# Editing a nanobody against a Photorhabdus protein

The target is the protein listed as Photorhabdus luminescens subsp. laumondii TTO1 complete genome segment 6/17.

Target sequence, possibly a single domain: MKRLILILTAMLFTANAVAGTRSDDCADINGWNVQQVIQKAEQKGIIKSDNVDISKSASILLNEFPLKHNGRIITLNDGVEGEKLSTEVIKVSLFDKSRNSTVNIIAVTLVSNIECSLTDPSVIVIP

Starting nanobody, numbered sequentially rather than by an antibody scheme: QLQLVESGGGLVQAGGSLRLSCTASGSNYSMGWFRQGPGKEREFVAYISYIGGSTYYADSVKGRFTISRDNAKNTLYLQMNSLKSEDTAVYYCAAGGFRKSPRMVWGKGTRVTVSS

Backbone model:
């Protein structure tokens, strides 16, 4: 699927409902979070974005930690009804076409109960 | 539903400047600009994080383009200076996805044409 543009053609792919290894919307391989991981990895010289084959790549949630202060979840904004914040840890396995192999990345980013990426990720390459 | 509306595109001579705007119907999102030139795939241009305010630029625009935002107005800006013919493209505003719809949210685009 190609993002689009083509809102109607994307309808075939309620793929975000895929069960199995993915339990979190923010770990979607085609979502904002993974896009930011790819950009950060490129900036760090880990992989060129042009060499990533998304169809052979994967992303999974490892853990999510609510951000708390004195037992209360920290929220985004000045208001009481703000977005509840958490730290998300995902494993992104990017297939590198130029090397015919996968680069495994642990990414840590800030998310909320409503949206997937509020900051650029911190990334670490793992074996 | 988050809506993004770009404006400010137009025809400009090489070496000139142009400022794009993107008004969002909501707030509290990391946002960015992408572009698609004739016969090319869509490519990253610039990004600004919501909380940290960190900015990132594609190498092809670094030093010439500046991304900024006005959170009070829910508006993202792209200041484009020293424009080149290679900058001719439809420029798209994008914002982070929601938990229920994690894909990126895109605007309709605004056309920039740089004439030599």
């Amino acid at each position: 699927m190609k993002r689009l543009i083509l809102i109607l053609t994307a309808m075939l792919f309620t793929a975000n409902a895929v069960a199995g290894t993915r339990s979190d919307d923010c770990a979607d391989i085609n979502g904002w979070n993974v896009q930011q991981v790819i950009q950060k990895a490129e900036q760090k010289g880990i992989i060129k974005s042009d060499n990533v084959d998304i169809s052979k790549s994967a992303s999974i949630l490892l853990n999510e930690f609510p951000l708390k202060h004195n037992g209360r979840i920290i929220t985004l904004n000045d208001g009481v009804e703000g977005e509840k914040l958490s730290t998300e840890v995902i494993k992104v396995s990017l297939f590198d076409k130029s090397r015919n192999s996968t680069v495994n990345i642990i990414a840590v980013t800030l998310v909320s109960n409503i949206e997937c990426s509020l900051t650029d990720p911190s990334v670490i390459v793992i074996p | 539903q988050l809506q993004l509306v770009e404006s400010g595109g137009g025809l400009v001579q090489a070496g000139g400047s142009l400022r794009l705007s993107c008004t969002a119907s909501g707030s509290n999102y990391s946002m960015g600009w992408f572009r698609q030139g004739p016969g090319k795939e869509r490519e990253f241009v610039a990004y600004i994080s919501y909380i940290g305010g960190s900015t990132y630029y594609a190498d092809s625009v670094k030093g010439r383009f500046t991304i900024s935002r006005d959170n009070a107005k829910n508006t993202l800006y792209l200041q484009m200076n020293s424009l080149k013919s290679e900058d001719t493209a439809v420029y798209y505003c994008a914002a982070g996805g929601f938990r229920k719809s994690p894909r990126m949210v895109w605007g309709k685009g605004t056309r920039v044409t740089v004439s030599s």

All structures and binding effects here are model predictions, so please don't read them as experimental findings.

## Mutant 1: Ser49 to Thr and Arg103 to Lys

Ser49 to Thr and Arg103 to Lys in the binder together strongly favor predicted binding. The starting design cannot be placed on the target with confidence, so there are no old contacts to compare. Thr49 now rests against target Thr119 and Asp120, while Lys103 only grazes target Asp28, Asn30 and Gly31. Threonine's extra methyl may improve the fit, but neither edit can be credited alone. Both carry forward into the reference, meaning the best design so far.

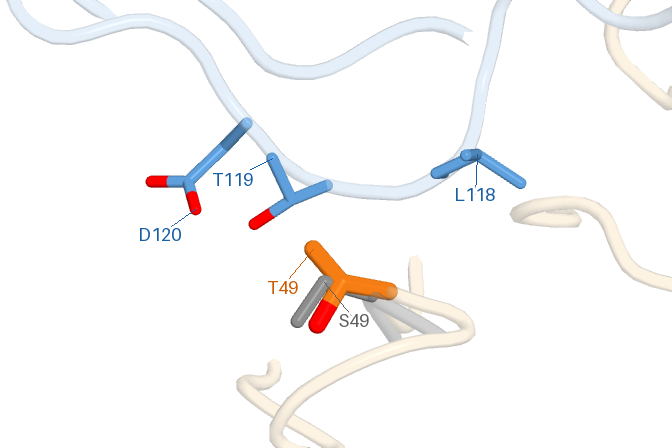
Ser49 to Thr, with the old side chain in gray, the new one in orange, and target Leu118, Thr119 and Asp120 in blue. The close-ups each come from a single predicted structure, whose polar contacts are dashed; the text follows the consensus of the predictions, so the two can differ.

## Mutant 2: Ala94 to Arg

With the reference as the baseline, Ala94 to Arg sharply lowers predicted affinity. Ala94 sits just within reach of target Trp32, and with arginine there the complex has no reliable pose. A long, charged side chain probably cannot fit beside that ring. Ala94 stays.

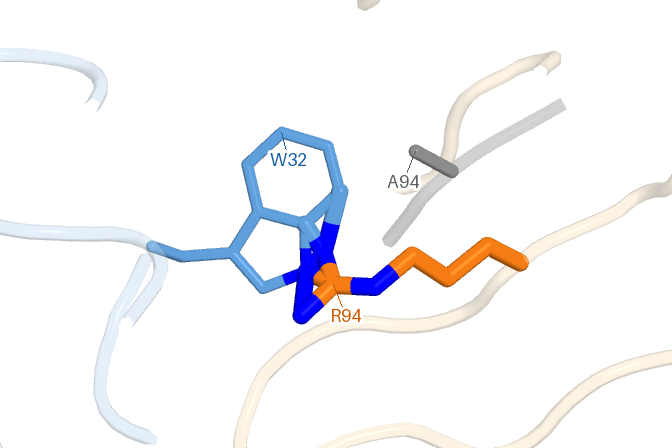
Ala94 to Arg beside target Trp32.

## Mutant 3: Asn28 to Leu and Thr49 to Val

The pair Asn28 to Leu and Thr49 to Val roughly matches the reference in predicted binding, and neither edit is kept. Asn28 hydrogen-bonds to target Asp78, whereas Leu28 finds no lasting partner. Val49 covers target Thr119 and Asp120 as threonine does, suggesting that a small branched shape matters more here than the hydroxyl. Elsewhere, binder Tyr50 picks up target Leu76 and binder Tyr56 leaves target Gln43, so gains and losses may cancel.

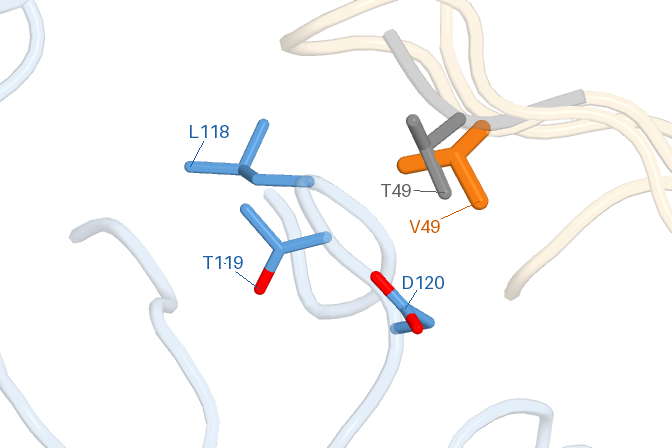
Thr49 to Val with target Leu118, Thr119 and Asp120.

## Mutant 4: Tyr29 to Arg

Predicted affinity after Tyr29 to Arg is improved. Tyrosine simply lies against target Glu115. Arginine keeps that contact and adds a salt bridge to the carboxylate, which is the likely source of the gain. Binder Tyr50 also reaches target Leu76. Arg29 joins the reference.

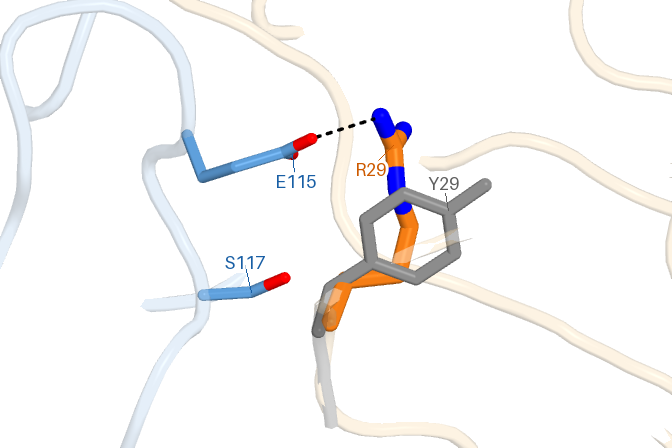
Tyr29 to Arg with target Glu115 and Ser117.

## Mutant 5: Asn28 to Ser, Ser30 to His and Phe98 to Ser

Asn28 to Ser, Ser30 to His and Phe98 to Ser strongly disfavor modelled binding. Ser28 loses asparagine's contact with target Leu76. His30 still meets target Trp32 and bonds to the backbone of target Ser117, but it gives up serine's packing and backbone-to-backbone bond there. Ser98 only brushes target Ile114, which phenylalanine covers with a hydrophobic ring. Any of these losses could contribute, and the reference stands.

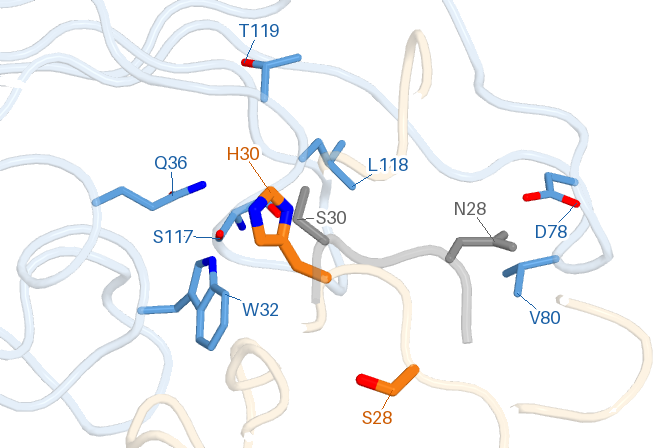
Ser30 to His and Asn28 to Ser among target residues including Trp32, Asp78 and Ser117.

## Mutant 6: Asn28 to Lys and Arg99 to Ser

Relative to the reference, Asn28 to Lys with Arg99 to Ser greatly lowers computed affinity, and no dependable pose remains. In the reference, Asn28 touches target Leu76, but Arg99 does much more. It forms salt bridges with target Glu64 and Glu88, hydrogen-bonds to target Ser86 and the backbones of Ser112 and Ile114, and lies along target Cys26, Asn113 and Ile114. Serine has neither that reach nor that charge, making it the likelier culprit, though the edits are not separated. Both are dropped.

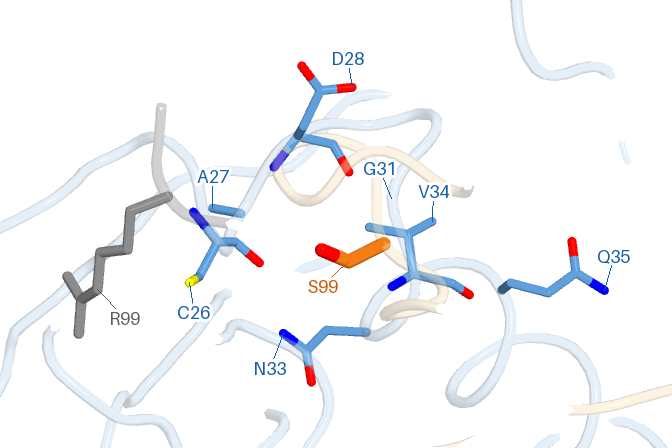
Arg99 to Ser, with the mutant laid onto the earlier pose near target residues including Cys26, Asp28 and Gly31.

## Mutant 7: Met104 to Phe

Met104 to Phe underperforms the reference in predicted binding and is not kept. Both side chains sit against target Gly31, Trp32 and Gln35, but the backbone hydrogen bond to target Asn30 disappears. Binder Ser30 and Thr49 also lose their packing with target Ser117 and Asp120, respectively. A rigid ring may displace the backbone where flexible methionine settles in.

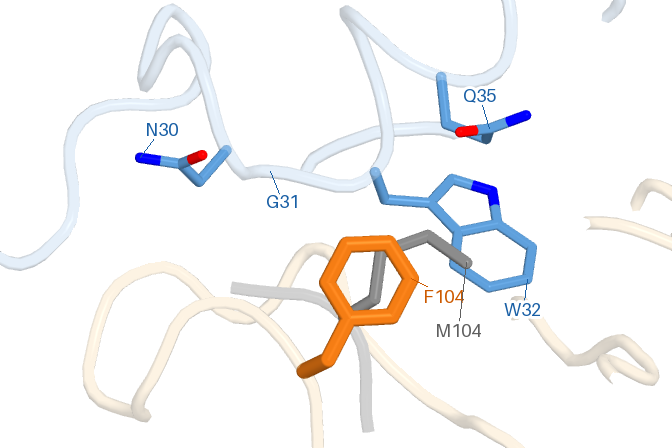
Met104 to Phe with target Asn30, Gly31, Trp32 and Gln35.

## Mutant 8: Thr49 to Gly and Met104 to Leu

Expected affinity after Thr49 to Gly and Met104 to Leu is much reduced. Glycine has no side chain to set against target Thr119 and Asp120, and neighboring binder Tyr50 loses its backbone bond to target Leu118. Of methionine's partners, Leu104 retains only target Trp32. Two separate patches seem to loosen at once, and the reference is unchanged.

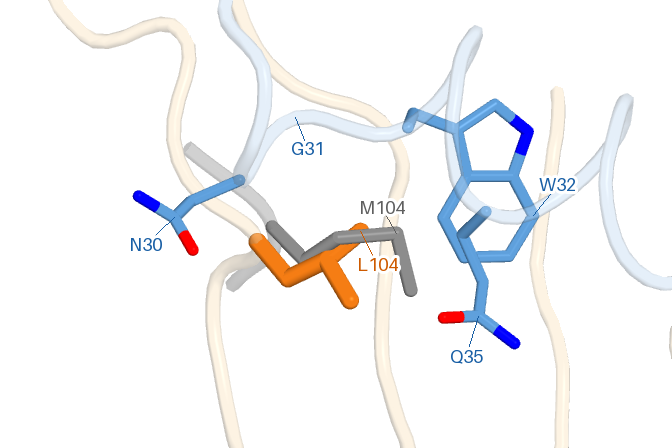
Met104 to Leu with target Asn30, Gly31, Trp32 and Gln35.

## Mutant 9: Arg29 to Gly, Lys103 to Leu and Met104 to Pro

Arg29 to Gly, Lys103 to Leu and Met104 to Pro weigh heavily against predicted binding. Gly29 gives up the salt bridge to target Glu115. Pro104 touches only target Trp32 and loses the backbone bond to target Asn30, possibly because proline has no amide hydrogen to donate. Leu103 meets Asn30 more closely than lysine does, but this and the other new contacts apparently cannot compensate. None of the edits is kept.

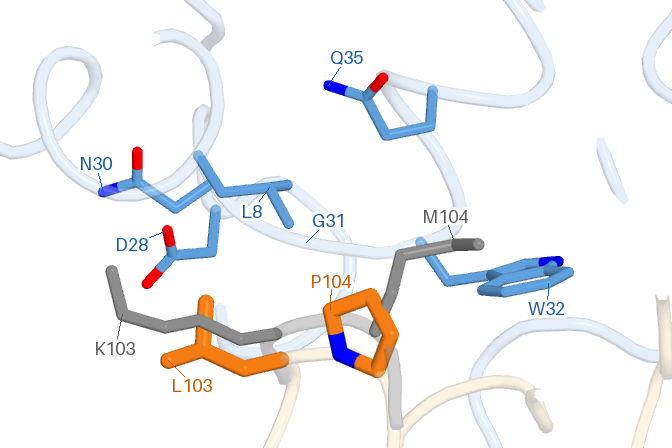
Met104 to Pro and Lys103 to Leu near target residues including Asp28, Asn30 and Trp32.

## Mutant 10: Ser30 to Tyr, Thr49 to Asn and Tyr50 to Leu

Against the reference, Ser30 to Tyr, Thr49 to Asn and Tyr50 to Leu lower modelled affinity by a wide margin. Tyr30 reaches target Leu118 and Thr119 but loses serine's hydrogen bonds to target Ser117. Asn49 only skims threonine's partners, and Leu50 lets go of target Leu76 and Leu118. Binder positions 50 and 51 both lose their backbone bonds to Leu118, so disrupted backbone pairing is a plausible cause. The reference stands.

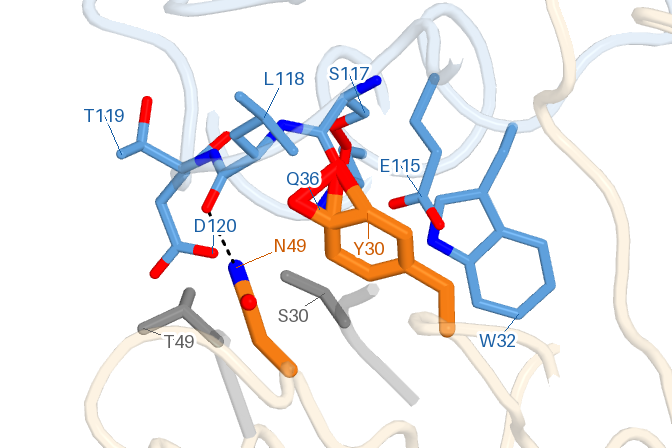
Ser30 to Tyr and Thr49 to Asn near target residues including Trp32 and Ser117 through Asp120.

## Mutant 11: Gly96 to Asp

Gly96 to Asp falls short of the reference in computed binding. Glycine hardly meets target Trp32 and Ser117, whereas aspartate presses against both and hydrogen-bonds to the backbones of target Cys116 and Ser117. However, it also puts a negative charge near target Glu115, and binder Ser30 and Tyr50 lose packing with target Ser117 and Leu118. Repulsion and crowding probably outweigh the added contacts, and Gly96 stays.

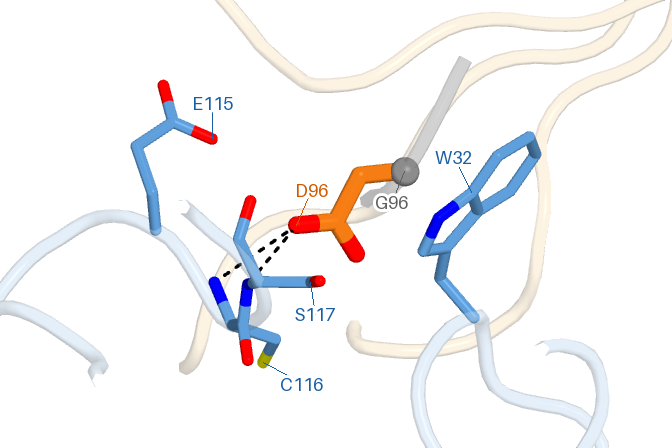
Gly96 to Asp with target Trp32, Glu115, Cys116 and Ser117.

## Mutant 12: Asn28 to Thr, Tyr50 to Arg and Pro102 to Gly

Predicted affinity after Asn28 to Thr, Tyr50 to Arg and Pro102 to Gly is reduced. Arg50 keeps hold of target Leu118 and gains salt bridges to target Asp78, Glu83 and Glu115, but neither it nor Thr28 covers target Leu76. Gly102 loses proline's close fit with target Asp25 and Asp28. The backbone bonds from binder Ser30 to target Ser117 and from binder Met104 to target Asn30 also go, which may cost more than the salt bridges return. All three edits are dropped.

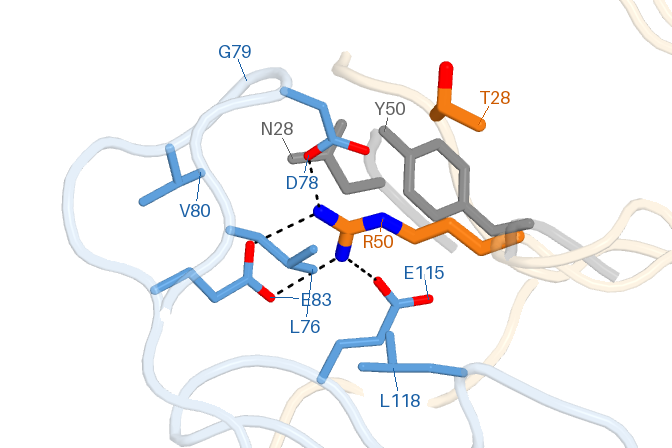
Tyr50 to Arg and Asn28 to Thr near target residues including Leu76, Asp78, Glu83 and Glu115.

## Mutant 13: Asn28 to Tyr, Gly96 to Tyr and Met104 to Val

Asn28 to Tyr, Gly96 to Tyr and Met104 to Val strongly disfavor predicted binding, and the pose shifts. Tyr28 leaves target Leu76, and Val104 holds none of methionine's contacts. Tyr96 now lies against target Trp32, while binder Ser30 loses both that ring and its bonds to target Ser117. Bulk at position 96 may push the binder out of register, though this mutant cannot isolate that. The reference is retained.

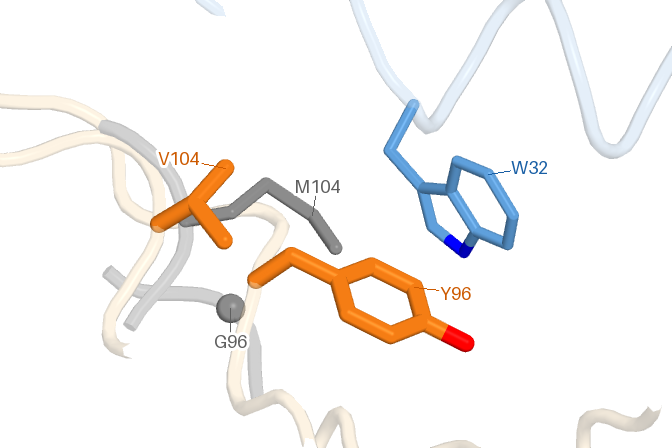
Met104 to Val and Gly96 to Tyr beside target Trp32, with the old binder laid onto the new pose.

## Mutant 14: Tyr47 to Leu and Arg99 to Phe

Compared with the reference, Tyr47 to Leu plus Arg99 to Phe sharply lowers expected affinity. Leu47 keeps target Trp32 and Gln36 but loses tyrosine's packing and hydrogen bond with target Asp120. Phe99 preserves only the backbone bond to target Ile114, since a neutral ring cannot replace arginine's salt bridges. Binder Met104 also loses its bond to target Asn30. Losing Arg99 is again the main suspect, and neither edit is kept.

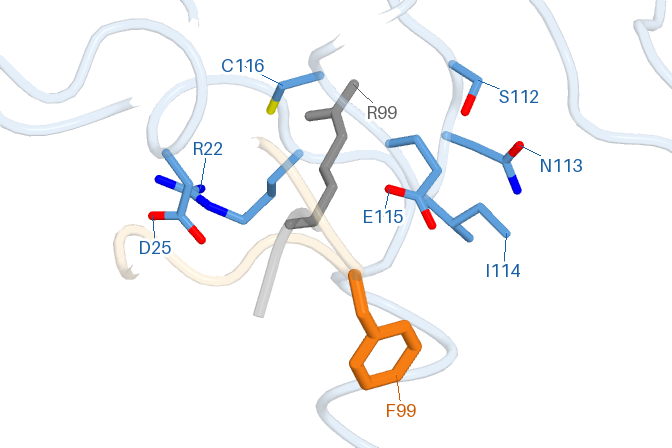
Arg99 to Phe near target Arg22, Asp25 and Ser112 through Cys116.

## Mutant 15: Pro102 to Asp

Pro102 to Asp trails far behind the reference in predicted binding. Proline rests on target Asp25 and Asp28 without bringing a charge. Aspartate gains contact with target Cys26 and Cys116 but sits close to Asp28, which probably repels it. Binder Arg99 loses its salt bridge to target Glu88, and binder Met104 loses target Asn30 and Gly31. Pro102 stays.

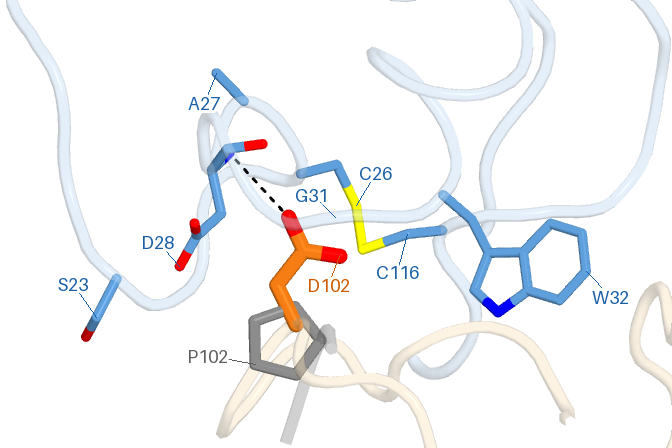
Pro102 to Asp near target residues including Cys26, Asp28 and Cys116.

## Mutant 16: Pro102 to Tyr

Modelled affinity after Pro102 to Tyr is greatly reduced, so the reference holds. Tyrosine keeps target Asp28 and trades target Asp25 for packing and a hydrogen bond with target Arg22. Binder Met104 again loses its backbone bond to target Asn30. Because a neutral replacement also fares badly, charge cannot be the whole story, and proline's rigidity probably helps shape this loop.

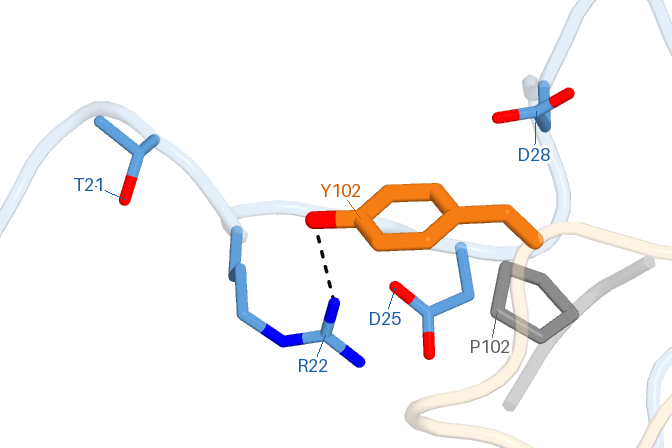
Pro102 to Tyr with target Thr21, Arg22, Asp25 and Asp28, the old binder laid onto the new pose.

## Mutant 17: Tyr47 to Thr, Ser54 to Lys and Phe98 to Met

Tyr47 to Thr, Ser54 to Lys and Phe98 to Met together favor predicted binding. Thr47 keeps target Trp32 but releases target Gln36 and Asp120. Lys54 forms a salt bridge with that same Asp120, where serine has no lasting contact, and Met98 covers target Ile114 as phenylalanine does. Binder Arg99 gains target Asp24, and binder Tyr57 replaces Tyr56 in contacting target Gln43. The new charge pair is an appealing explanation, but the credit belongs to the set, and all three edits carry forward.

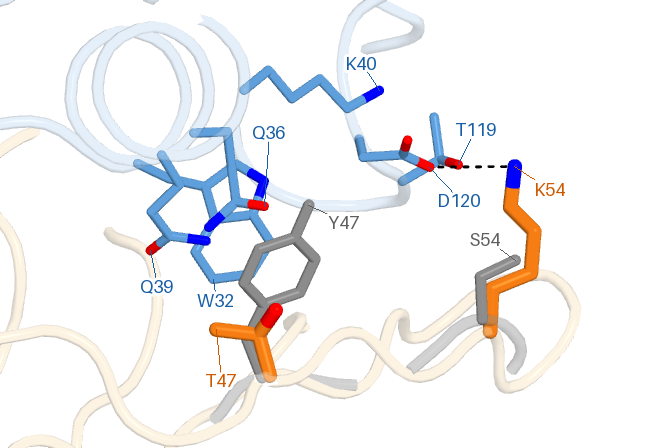
Tyr47 to Thr and Ser54 to Lys near target residues including Trp32, Gln36 and Asp120.

## What this target wants from a binder

Mutant 17 is the best design overall, with a confident pose and far better predicted binding than the start. It carries Tyr29 to Arg, Tyr47 to Thr, Ser49 to Thr, Ser54 to Lys, Phe98 to Met and Arg103 to Lys.

Final sequence: QLQLVESGGGLVQAGGSLRLSCTASGSNRSMGWFRQGPGKEREFVATITYIGGKTYYADSVKGRFTISRDNAKNTLYLQMNSLKSEDTAVYYCAAGGMRKSPKMVWGKGTRVTVSS

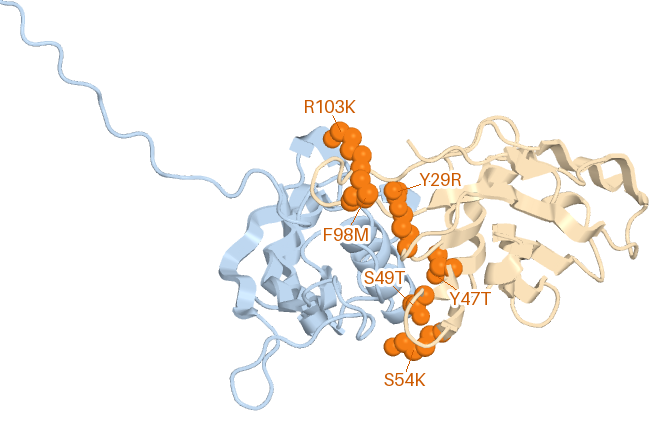
The whole final complex, with the target in pale blue, the binder in pale orange and the side chains that differ from the start as orange spheres.

The predictions favor well-placed positive charges on this acidic surface. Binder Arg99 pairs with target Glu64 and Glu88, and binder Arg29, Lys54 and Lys103 pair with target Glu115, Asp120 and Asp28, respectively. Only Arg29 has its benefit shown by a single edit.

They also favor intact backbone pairing, which joins binder Ser30, Tyr50, Ile51, Gly97 and Arg99 to the target stretch from Ile114 to Leu118, and binder Met104 to target Asn30. Around those bonds, the preferred binder has small residues at 30, 94 and 96 near target Trp32, a small branched residue at 49, a hydrophobic one at 98, rigid proline at 102 and flexible methionine at 104.

The predictions argue against acidic side chains near target Asp28 or Glu115, added bulk around target Trp32, and replacing binder Arg99. Be wary of new side-chain contacts that come at the cost of backbone bonds, because even extra salt bridges do not rescue predicted binding in those mutants.